Interviewer: The target is a WYL domain-containing protein from Nibrella, possibly a single domain of it: MNTITPQVRQTITQLCLAIQRRQVIRIRYNNKWRTVEPYLVGRHNDTDNPTLRAYYVDAPLEGQPPQRQHWRLFTIEKIEEVAQTTSTFRIRADYDPVDDNILQVDCRI

The starting minibinder is: QSLSAEEIDYAYYLVLQRLKNGKNYTDDQYYAAIFEVLEENYSSYTEDVIDELMERLKAYRAAQ

Folding the sequences together gives this model.
């Protein structure tokens, strides 16, 4: 059962604002700061956990990886901190707004 | 975790098999192998799965 704590709800609110504003953000996840472009918040189709679909800008990937390898799912409960940046992003051409992996969407691009 | 413990164990086995149990790989090459296995076998894994597999591969590489 997924308990939505006040902290997770606050994180959802922060992420949804960033999504609405097309803001690049940094998240601390598994004790590592990551630069992401947030696209969608909802419930993971298998676990029902609050989940973020994002483009992981500074992902550690070899060479010139396929662009799809930047698209990641983050469990919102495991997002330790969210930091704003002053950068905005343009919607990436390979974004699929019908994301079969996320149900019960709270907010999206 | 978006994959069960058994699924993570199996994915790890598949990654090692793809690498022929070799240790002469960079972190980026490990990530590439992880993505190939996950994309071939699973549909909705979260970042935690990638992180776990990478930690296991790093430990495997360091072990002698």
């Amino acid at each position: 059962m997924n308990t939505i704590t006040p902290q997770v709800r606050q994180t959802i609110t922060q992420l949804c604002l960033a999504i609405q504003r097309r803001q690049v953000i940094r998240i601390r996840y598994n004790n590592k700061w990551r630069t992401v472009e947030p696209y969608l918040v909802g419930r993971h189709n298998d676990t029902d956990n609050p989940t973020l679909r994002a483009y992981y800008v500074d992902a550690p990937l070899e060479g010139q990886p396929p662009q799809r390898q930047h698209w990641r799912l983050f469990t919102i409960e495991k997002i330790e901190e969210v930091a704003q940046t002053t950068s905005t992003f343009r919607i990436r051409a390979d974004y699929d707004p019908v994301d079969d992996n996320i149900l019960q969407v709270d907010c999206r691009i | 975790q978006s994959l069960s413990a058994e699924e993570i164990d199996y994915a790890y086995y598949l990654v090692l098999q793809r690498l022929k149990n070799g240790k002469n790989y960079t972190d980026d090459q490990y990530y590439a192998a992880i993505f190939e296995v996950l994309e071939e076998n699973y549909s909705s894994y979260t970042e935690d799965v990638i992180d776990e597999l990478m930690e296991r591969l790093k430990a495997y590489r360091a072990a002698q």

All structures and outcomes here are computed predictions, untested by experiment.

What does the binder mutation Glu39→Lys do?

Designer: Glu39, in helix 2, grazes target Arg68. The variant ranks far worse than the start, which remains the template. No reliable binding pose emerges; lysine may repel the arginine.

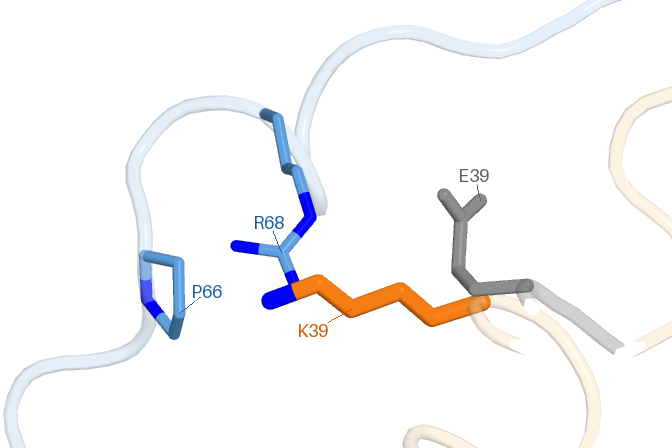
Glu39→Lys overlaid on the template's pose near target Pro66 and Arg68, with the old side chain gray, the new orange and target residues blue. Each close-up shows one of several predicted models, with close polar atoms joined by dashes; the text counts only contacts that most of the models share.

Interviewer: What about Gln1→Ile, Ala32→Leu and Thr46→Pro together?

Designer: Gln1 and Ala32 brush target Thr47 and Glu62, respectively, while Thr46, in the loop before helix 3, rests on target Leu73. Computed binding drops sharply, and the pose is uncertain. Proline might distort that loop, but its effect is not isolated.

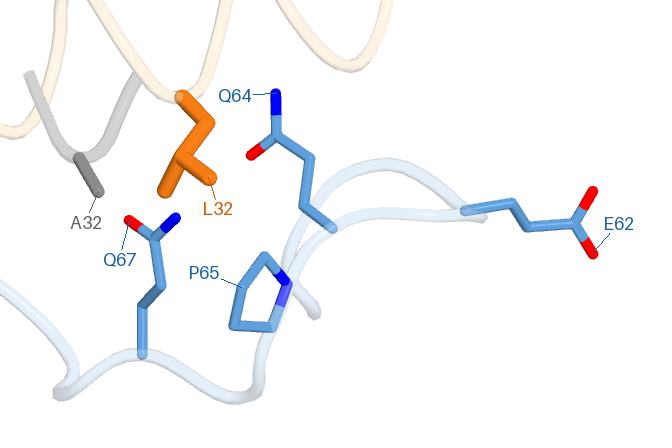
Ala32→Leu near target Glu62, Gln64, Pro65 and Gln67.

Interviewer: And Ile50→Glu?

Designer: Ile50, in helix 3, lies against target Arg72. The mutation is predicted to be very harmful, leaving no convincing complex. Although glutamate could pair with arginine, this spot may need a hydrophobic partner for the arginine's carbon chain.

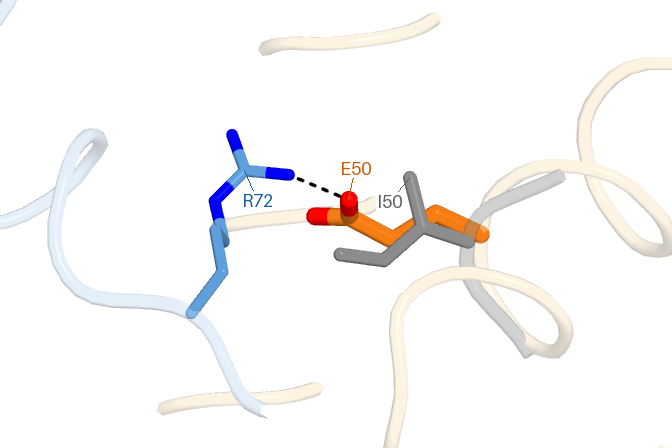
Ile50→Glu beside target Arg72.

Interviewer: How does Thr46→Val fare?

Designer: This replaces the loop threonine against target Leu73, and it ranks far worse, with no dependable pose. Valine has nearly the same shape but a methyl in place of the hydroxyl, which suggests that a polar group matters here.

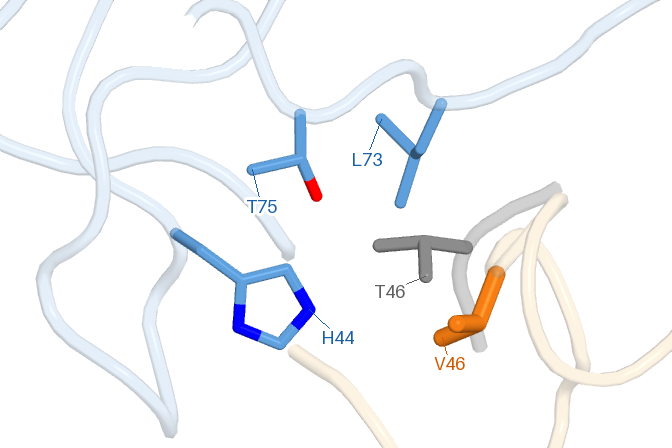
Thr46→Val overlaid on the template's pose near target His44, Leu73 and Thr75.

Interviewer: What happens with Asp48→Phe?

Designer: Asp48, in helix 3, hydrogen-bonds to target Tyr29 and forms a salt bridge with target Lys78. Computed binding goes down steeply. The binder cannot be placed reliably, plausibly because phenylalanine supplies neither interaction.

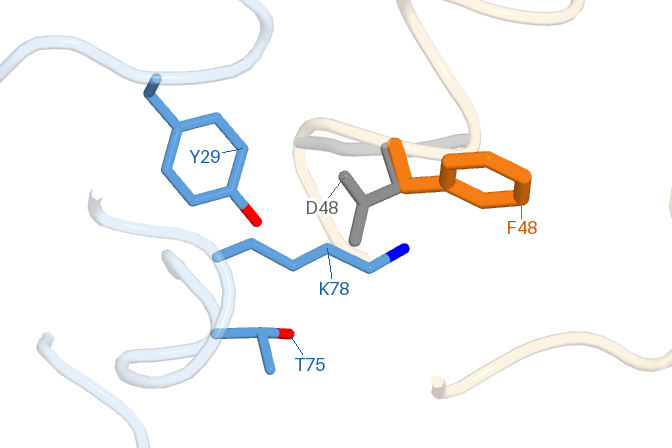
Asp48→Phe overlaid on the template's pose near target Tyr29, Thr75 and Lys78.

Interviewer: And Gln1→Ser?

Designer: Gln1, at the binder's N-terminus, only skims target Thr47. This variant ranks better and becomes the template. Ser1 makes no lasting target contact, so the contacts do not explain the gain.

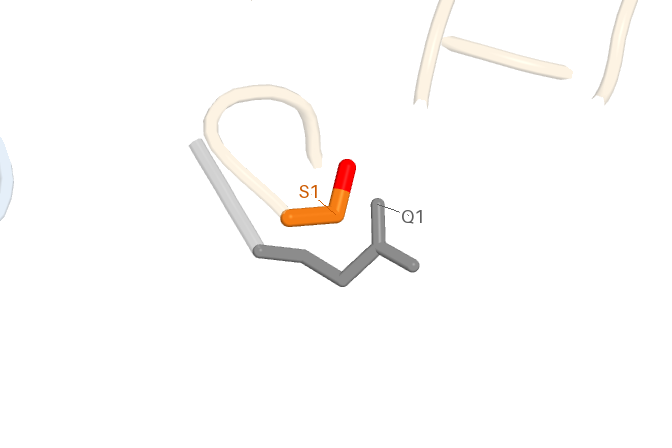
Gln1→Ser, with no target residue close enough to draw.

Interviewer: What about Ala32→Gln, Ser43→Glu and Asp48→Asn?

Designer: In this template, Ala32 grazes target Arg68, and Ser43 makes a backbone hydrogen bond to target Asn101. Asp48 engages target Tyr29, Asn30 and Lys78. The combination is predicted to be very harmful, and its pose is unresolved. Losing the charge opposite the lysine is a possible cause, though the other mutations may contribute.

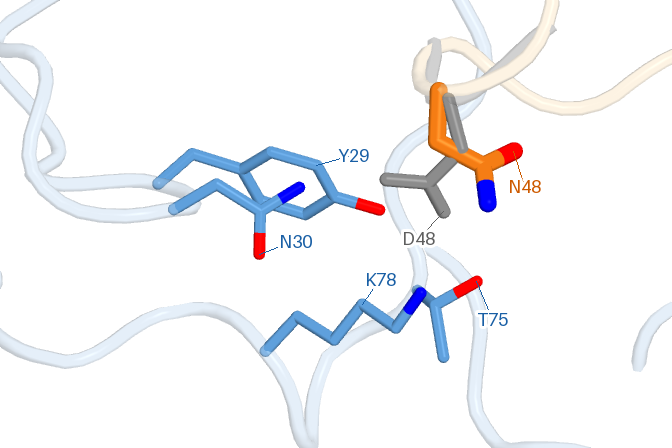
Asp48→Asn overlaid on the template's pose near target Tyr29, Asn30 and Lys78.

Interviewer: And Asp48→Lys alone?

Designer: The aspartate hydrogen-bonds to target Tyr29 and Asn30 and pairs with target Lys78. With lysine, the design ranks far worse and has no credible pose. Placing like charges together probably turns attraction into repulsion.

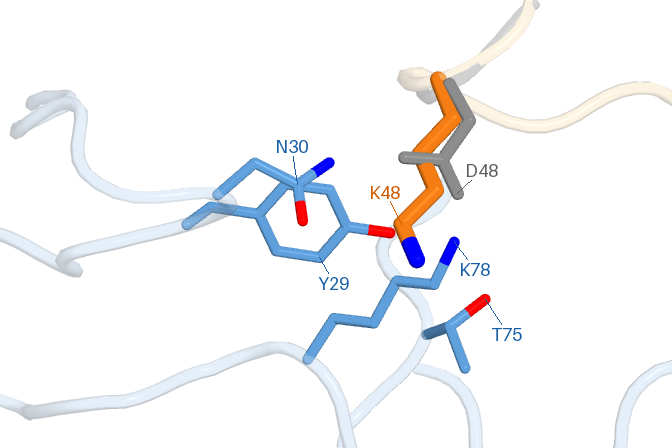
Asp48→Lys overlaid on the template's pose near target Tyr29, Asn30 and Lys78.

Interviewer: What does Glu47→Gly do?

Designer: Glu47, at the start of helix 3, sits against target Tyr29 and Phe74 and forms salt bridges with target Arg34 and Arg72. Its backbone hydrogen-bonds to that of target Leu73. Computed binding falls a long way, and the placement is uncertain. Glycine removes the side chain and may also loosen the helix that positions the backbone bond.

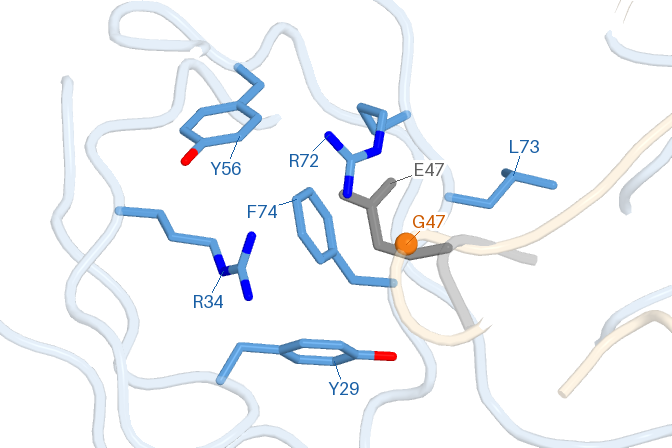
Glu47→Gly among target Tyr29, Arg34, Arg72, Leu73 and Phe74.

Interviewer: And Glu47→Gln?

Designer: This replaces the same glutamate between target Arg34 and Arg72. Computed binding goes up, and the variant becomes the template. Gln47 gives up the salt bridges but hydrogen-bonds to target Arg72, nestles against target Tyr29, Tyr56 and Phe74, and keeps the backbone bond. Given the glycine result, the site seems to need a polar side chain of this length more than a charge.

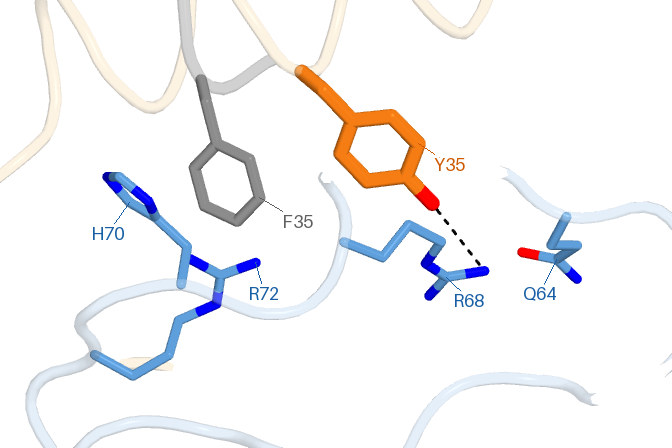
Phe35→Tyr near target Gln64, Arg68, His70 and Arg72.

Interviewer: Where does Phe35→Tyr fit in?

Designer: It comes between those two position 47 variants, so its template still has Glu47. There, Phe35 in helix 2 leans on target Arg68, His70 and Arg72. The variant ranks far worse, has no reliable pose and is not kept. The added hydroxyl may be crowded or lack a partner. The template going forward carries Ser1 and Gln47.

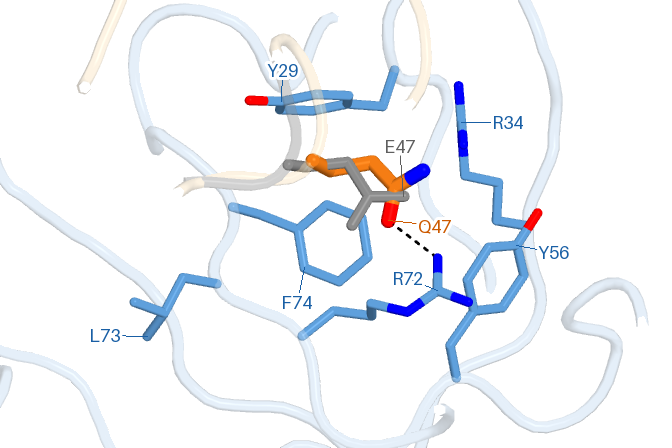
Glu47→Gln among target Tyr29, Arg34, Tyr56, Arg72 and Phe74.

Interviewer: What about Ser1→Gln, Ser2→Tyr and Gln29→Glu?

Designer: Their contacts are all faint: Ser1 with target Thr47 and Lys78, Ser2 with target His44, Asp46 and Thr47, and Gln29 with target Glu62. The variant ranks worse. Tyr2 meets target His44 and Leu73 and hydrogen-bonds to target Thr51, but binder Ser44 loses its bond to target Asn45, and binder Glu29 has no steady partner. Undoing the earlier gain at position 1 may contribute.

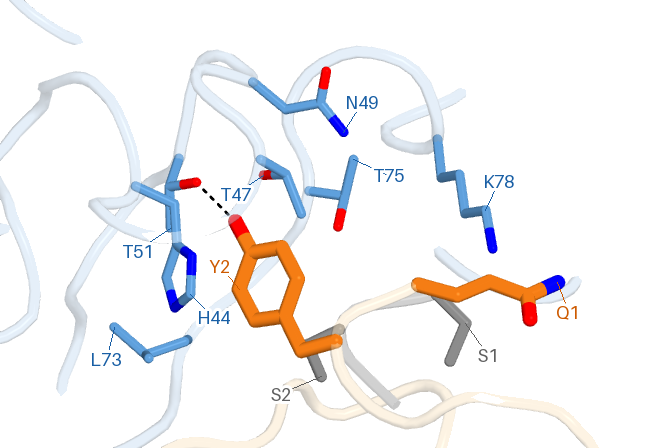
Ser2→Tyr and Ser1→Gln near target His44, Thr47, Thr51 and Leu73.

Interviewer: And Ser2→Tyr with Glu39→Asp and Glu55→Arg?

Designer: Ser2 skims the patch around target His44, Glu39 grazes target Arg68, and Glu55, in helix 3, has no regular target contact. Computed binding drops sharply. Tyr2 rests on target His44, Asp39 hydrogen-bonds to target Gln69, and binder Ser44 switches its bond from target Asn45 to Asn101. These contacts do not explain so large a loss.

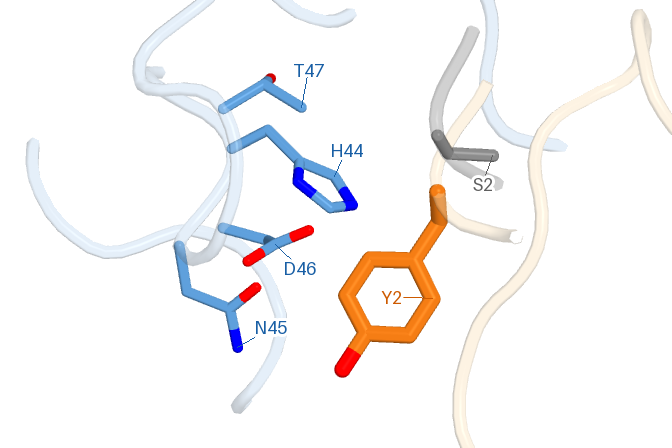
Ser2→Tyr near target His44, Asn45, Asp46 and Thr47.

Interviewer: How do Tyr31→Arg, Glu39→Asp and Ile50→Phe fare?

Designer: Tyr31, in helix 2, covers target Pro60, Glu39 brushes target Arg68, and Ile50 meets target Arg72. Together the mutations are predicted to be very harmful, with no trustworthy pose. Trading a ring for a charge at 31 or adding bulk at 50 could spoil the packing.

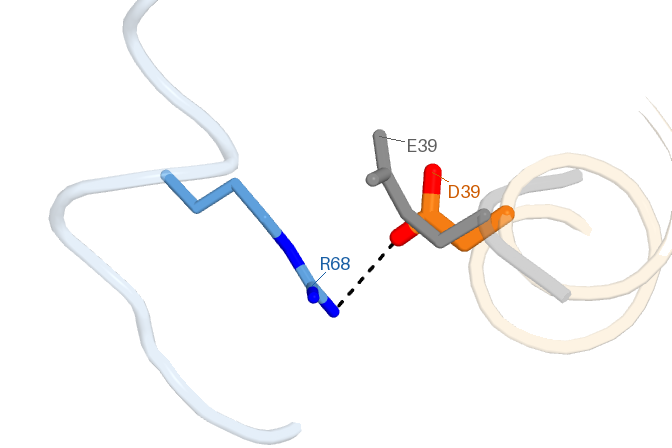
Glu39→Asp beside target Arg68.

Interviewer: What about Tyr31→Phe, Phe35→Lys and Ile50→Leu?

Designer: Tyr31 lies on target Pro60, Phe35 on target Gln69 and Arg72, and Ile50 on that same arginine. The result ranks far worse, and its pose is unclear. Lysine facing arginine is a natural suspect, but the two milder substitutions cannot be cleared.

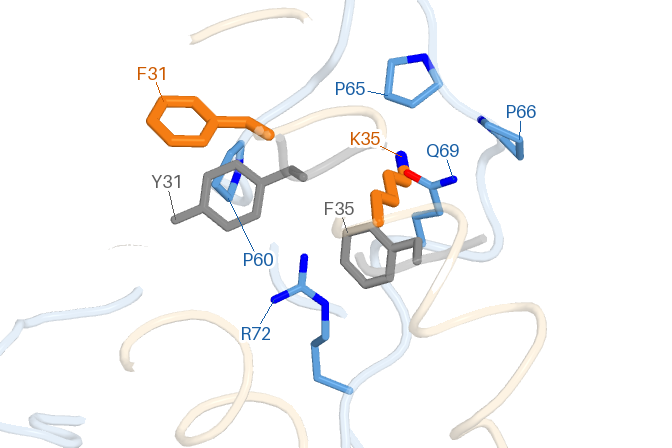
Phe35→Lys and Tyr31→Phe overlaid on the template's pose near target Pro60, Gln69 and Arg72.

Interviewer: And Ser2→Tyr, Asp28→Glu and Asp48→Ser?

Designer: Ser2 lightly touches the target's His44 patch, and Asp28, in helix 2, abuts target Glu62. Asp48 bonds with target Tyr29 and Lys78. Computed binding goes far down, with no convincing complex. This fits a need for negative charge at 48, although the effects cannot be separated.

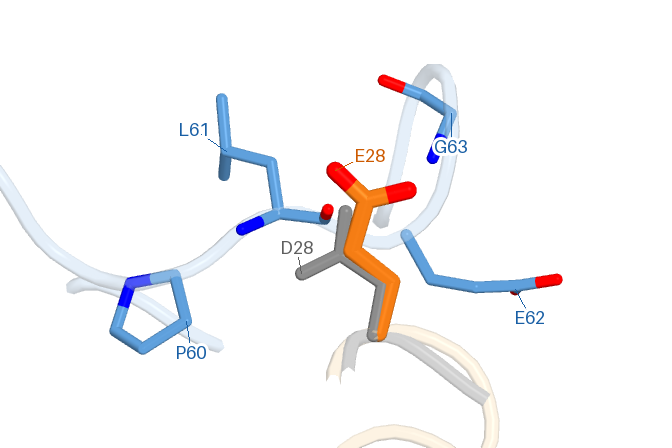
Asp28→Glu overlaid on the template's pose near target Pro60, Leu61 and Glu62.

Interviewer: What about Ser2→Tyr, Glu39→Asp and Thr46→Tyr?

Designer: Ser2 and Glu39 make glancing contacts around target His44 and Arg68, respectively, and Thr46 rests on target Leu73. The combination is predicted to be helpful and becomes the template.

Tyr2 lies against target His44 and hydrogen-bonds to target Thr51 and Thr75, as well as the backbone of target Phe74 and Thr75. Asp39 forms a salt bridge with target Arg68. Tyr46 keeps the leucine contact and hydrogen-bonds to target His44 and Asn101. Nearby, binder Tyr45 gains contact with target Arg68 and Gln69, and binder Ser44 shifts its bond from target Asn45 to Asn101.

Tyr46 may help by retaining a hydroxyl with longer reach. However, the earlier variant with Tyr2 and Asp39 also carries Arg55, so comparing them does not isolate position 46.

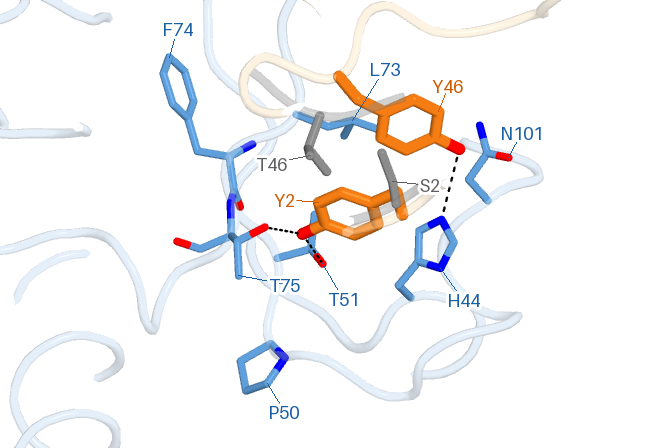
Ser2→Tyr and Thr46→Tyr near target His44, Thr51, Leu73, Thr75 and Asn101.

Interviewer: How about Tyr25→Ser, Tyr30→Phe and Glu55→Arg?

Designer: These sit in a loop, helix 2 and helix 3, respectively, and none touches the target consistently. The variant ranks far worse and cannot be placed with confidence. Interface contacts offer no explanation; the binder's own fold or charge balance may suffer.

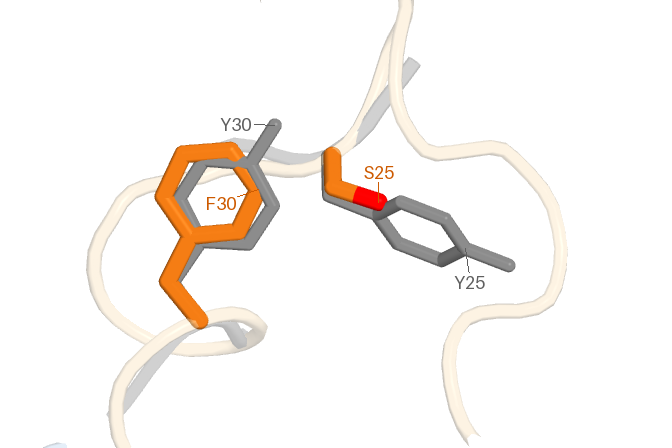
Tyr25→Ser and Tyr30→Phe overlaid on the template's pose, with no target residue close enough to draw.

Interviewer: And Asp28→Asn, Tyr46→Ala and Asp48→Ser?

Designer: Asp28 sits close to the like-charged target Glu62. Tyr46 bonds to target His44 and Asn101, and Asp48 to target Tyr29, Thr75 and Lys78. Computed binding falls steeply, leaving no dependable pose. Any relief of repulsion at 28 is probably outweighed by losses at 46 and 48.

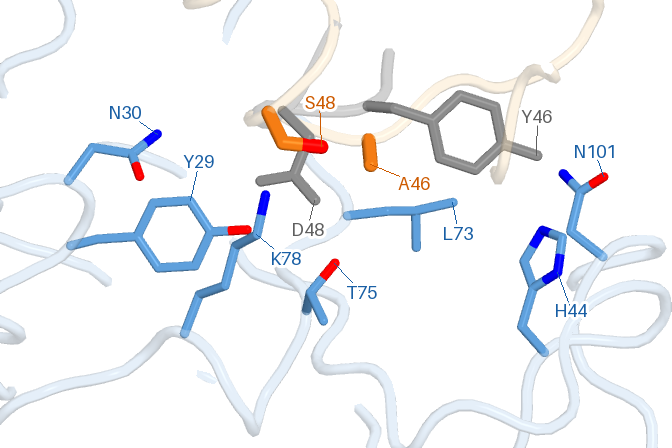
Tyr46→Ala and Asp48→Ser overlaid on the template's pose near target Tyr29, His44, Lys78 and Asn101.

Interviewer: Which design ranks best overall?

Designer: The one carrying Gln1→Ser, Ser2→Tyr, Glu39→Asp, Thr46→Tyr and Glu47→Gln. It ranks far better than the start, and its interface is confidently predicted.

Its sequence is: SYLSAEEIDYAYYLVLQRLKNGKNYTDDQYYAAIFEVLDENYSSYYQDVIDELMERLKAYRAAQ

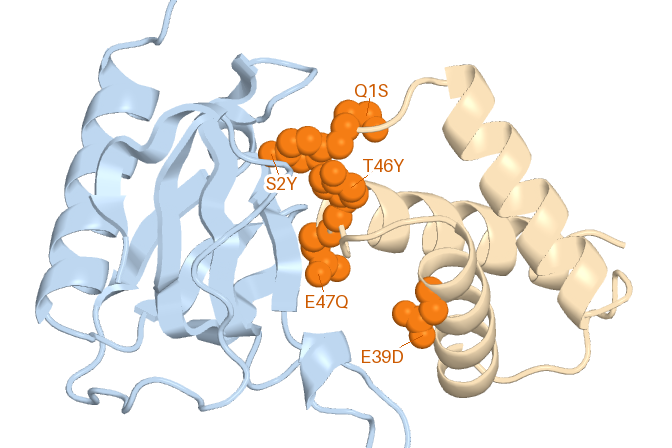
The final complex, with the target pale blue, the binder pale orange and side chains that differ from the start as orange spheres.

Interviewer: What does this target want from a binder?

Designer: The predictions favor an interface centered on binder positions 46 to 48, with backbone bonding to target Leu73. Position 46 appears to suit a hydroxyl-bearing side chain. At 47, glutamine is preferred to glutamate among the target's aromatic rings and arginines. At 48, they favor aspartate facing target Tyr29 and Lys78, since every variant replacing it ranks far worse.

Around that center, they favor keeping hydrophobic Phe35 and Ile50 of the binder against target Arg72. Binder Tyr31 on target Pro60, and binder Asp51 with target Asn30 and Arg34, also belong to the interface, though neither is changed alone. Binder Tyr2, Asp39 and Tyr46 are favored as a set, with the rings beside target His44 and the acid beside target Arg68. Serine is preferred at position 1 for no evident reason.

The predictions argue against lysine at 39 or 48, glycine at 47, valine at 46, glutamate at 50 and even tyrosine at 35. They also caution against assuming that residues outside the interface are free to change.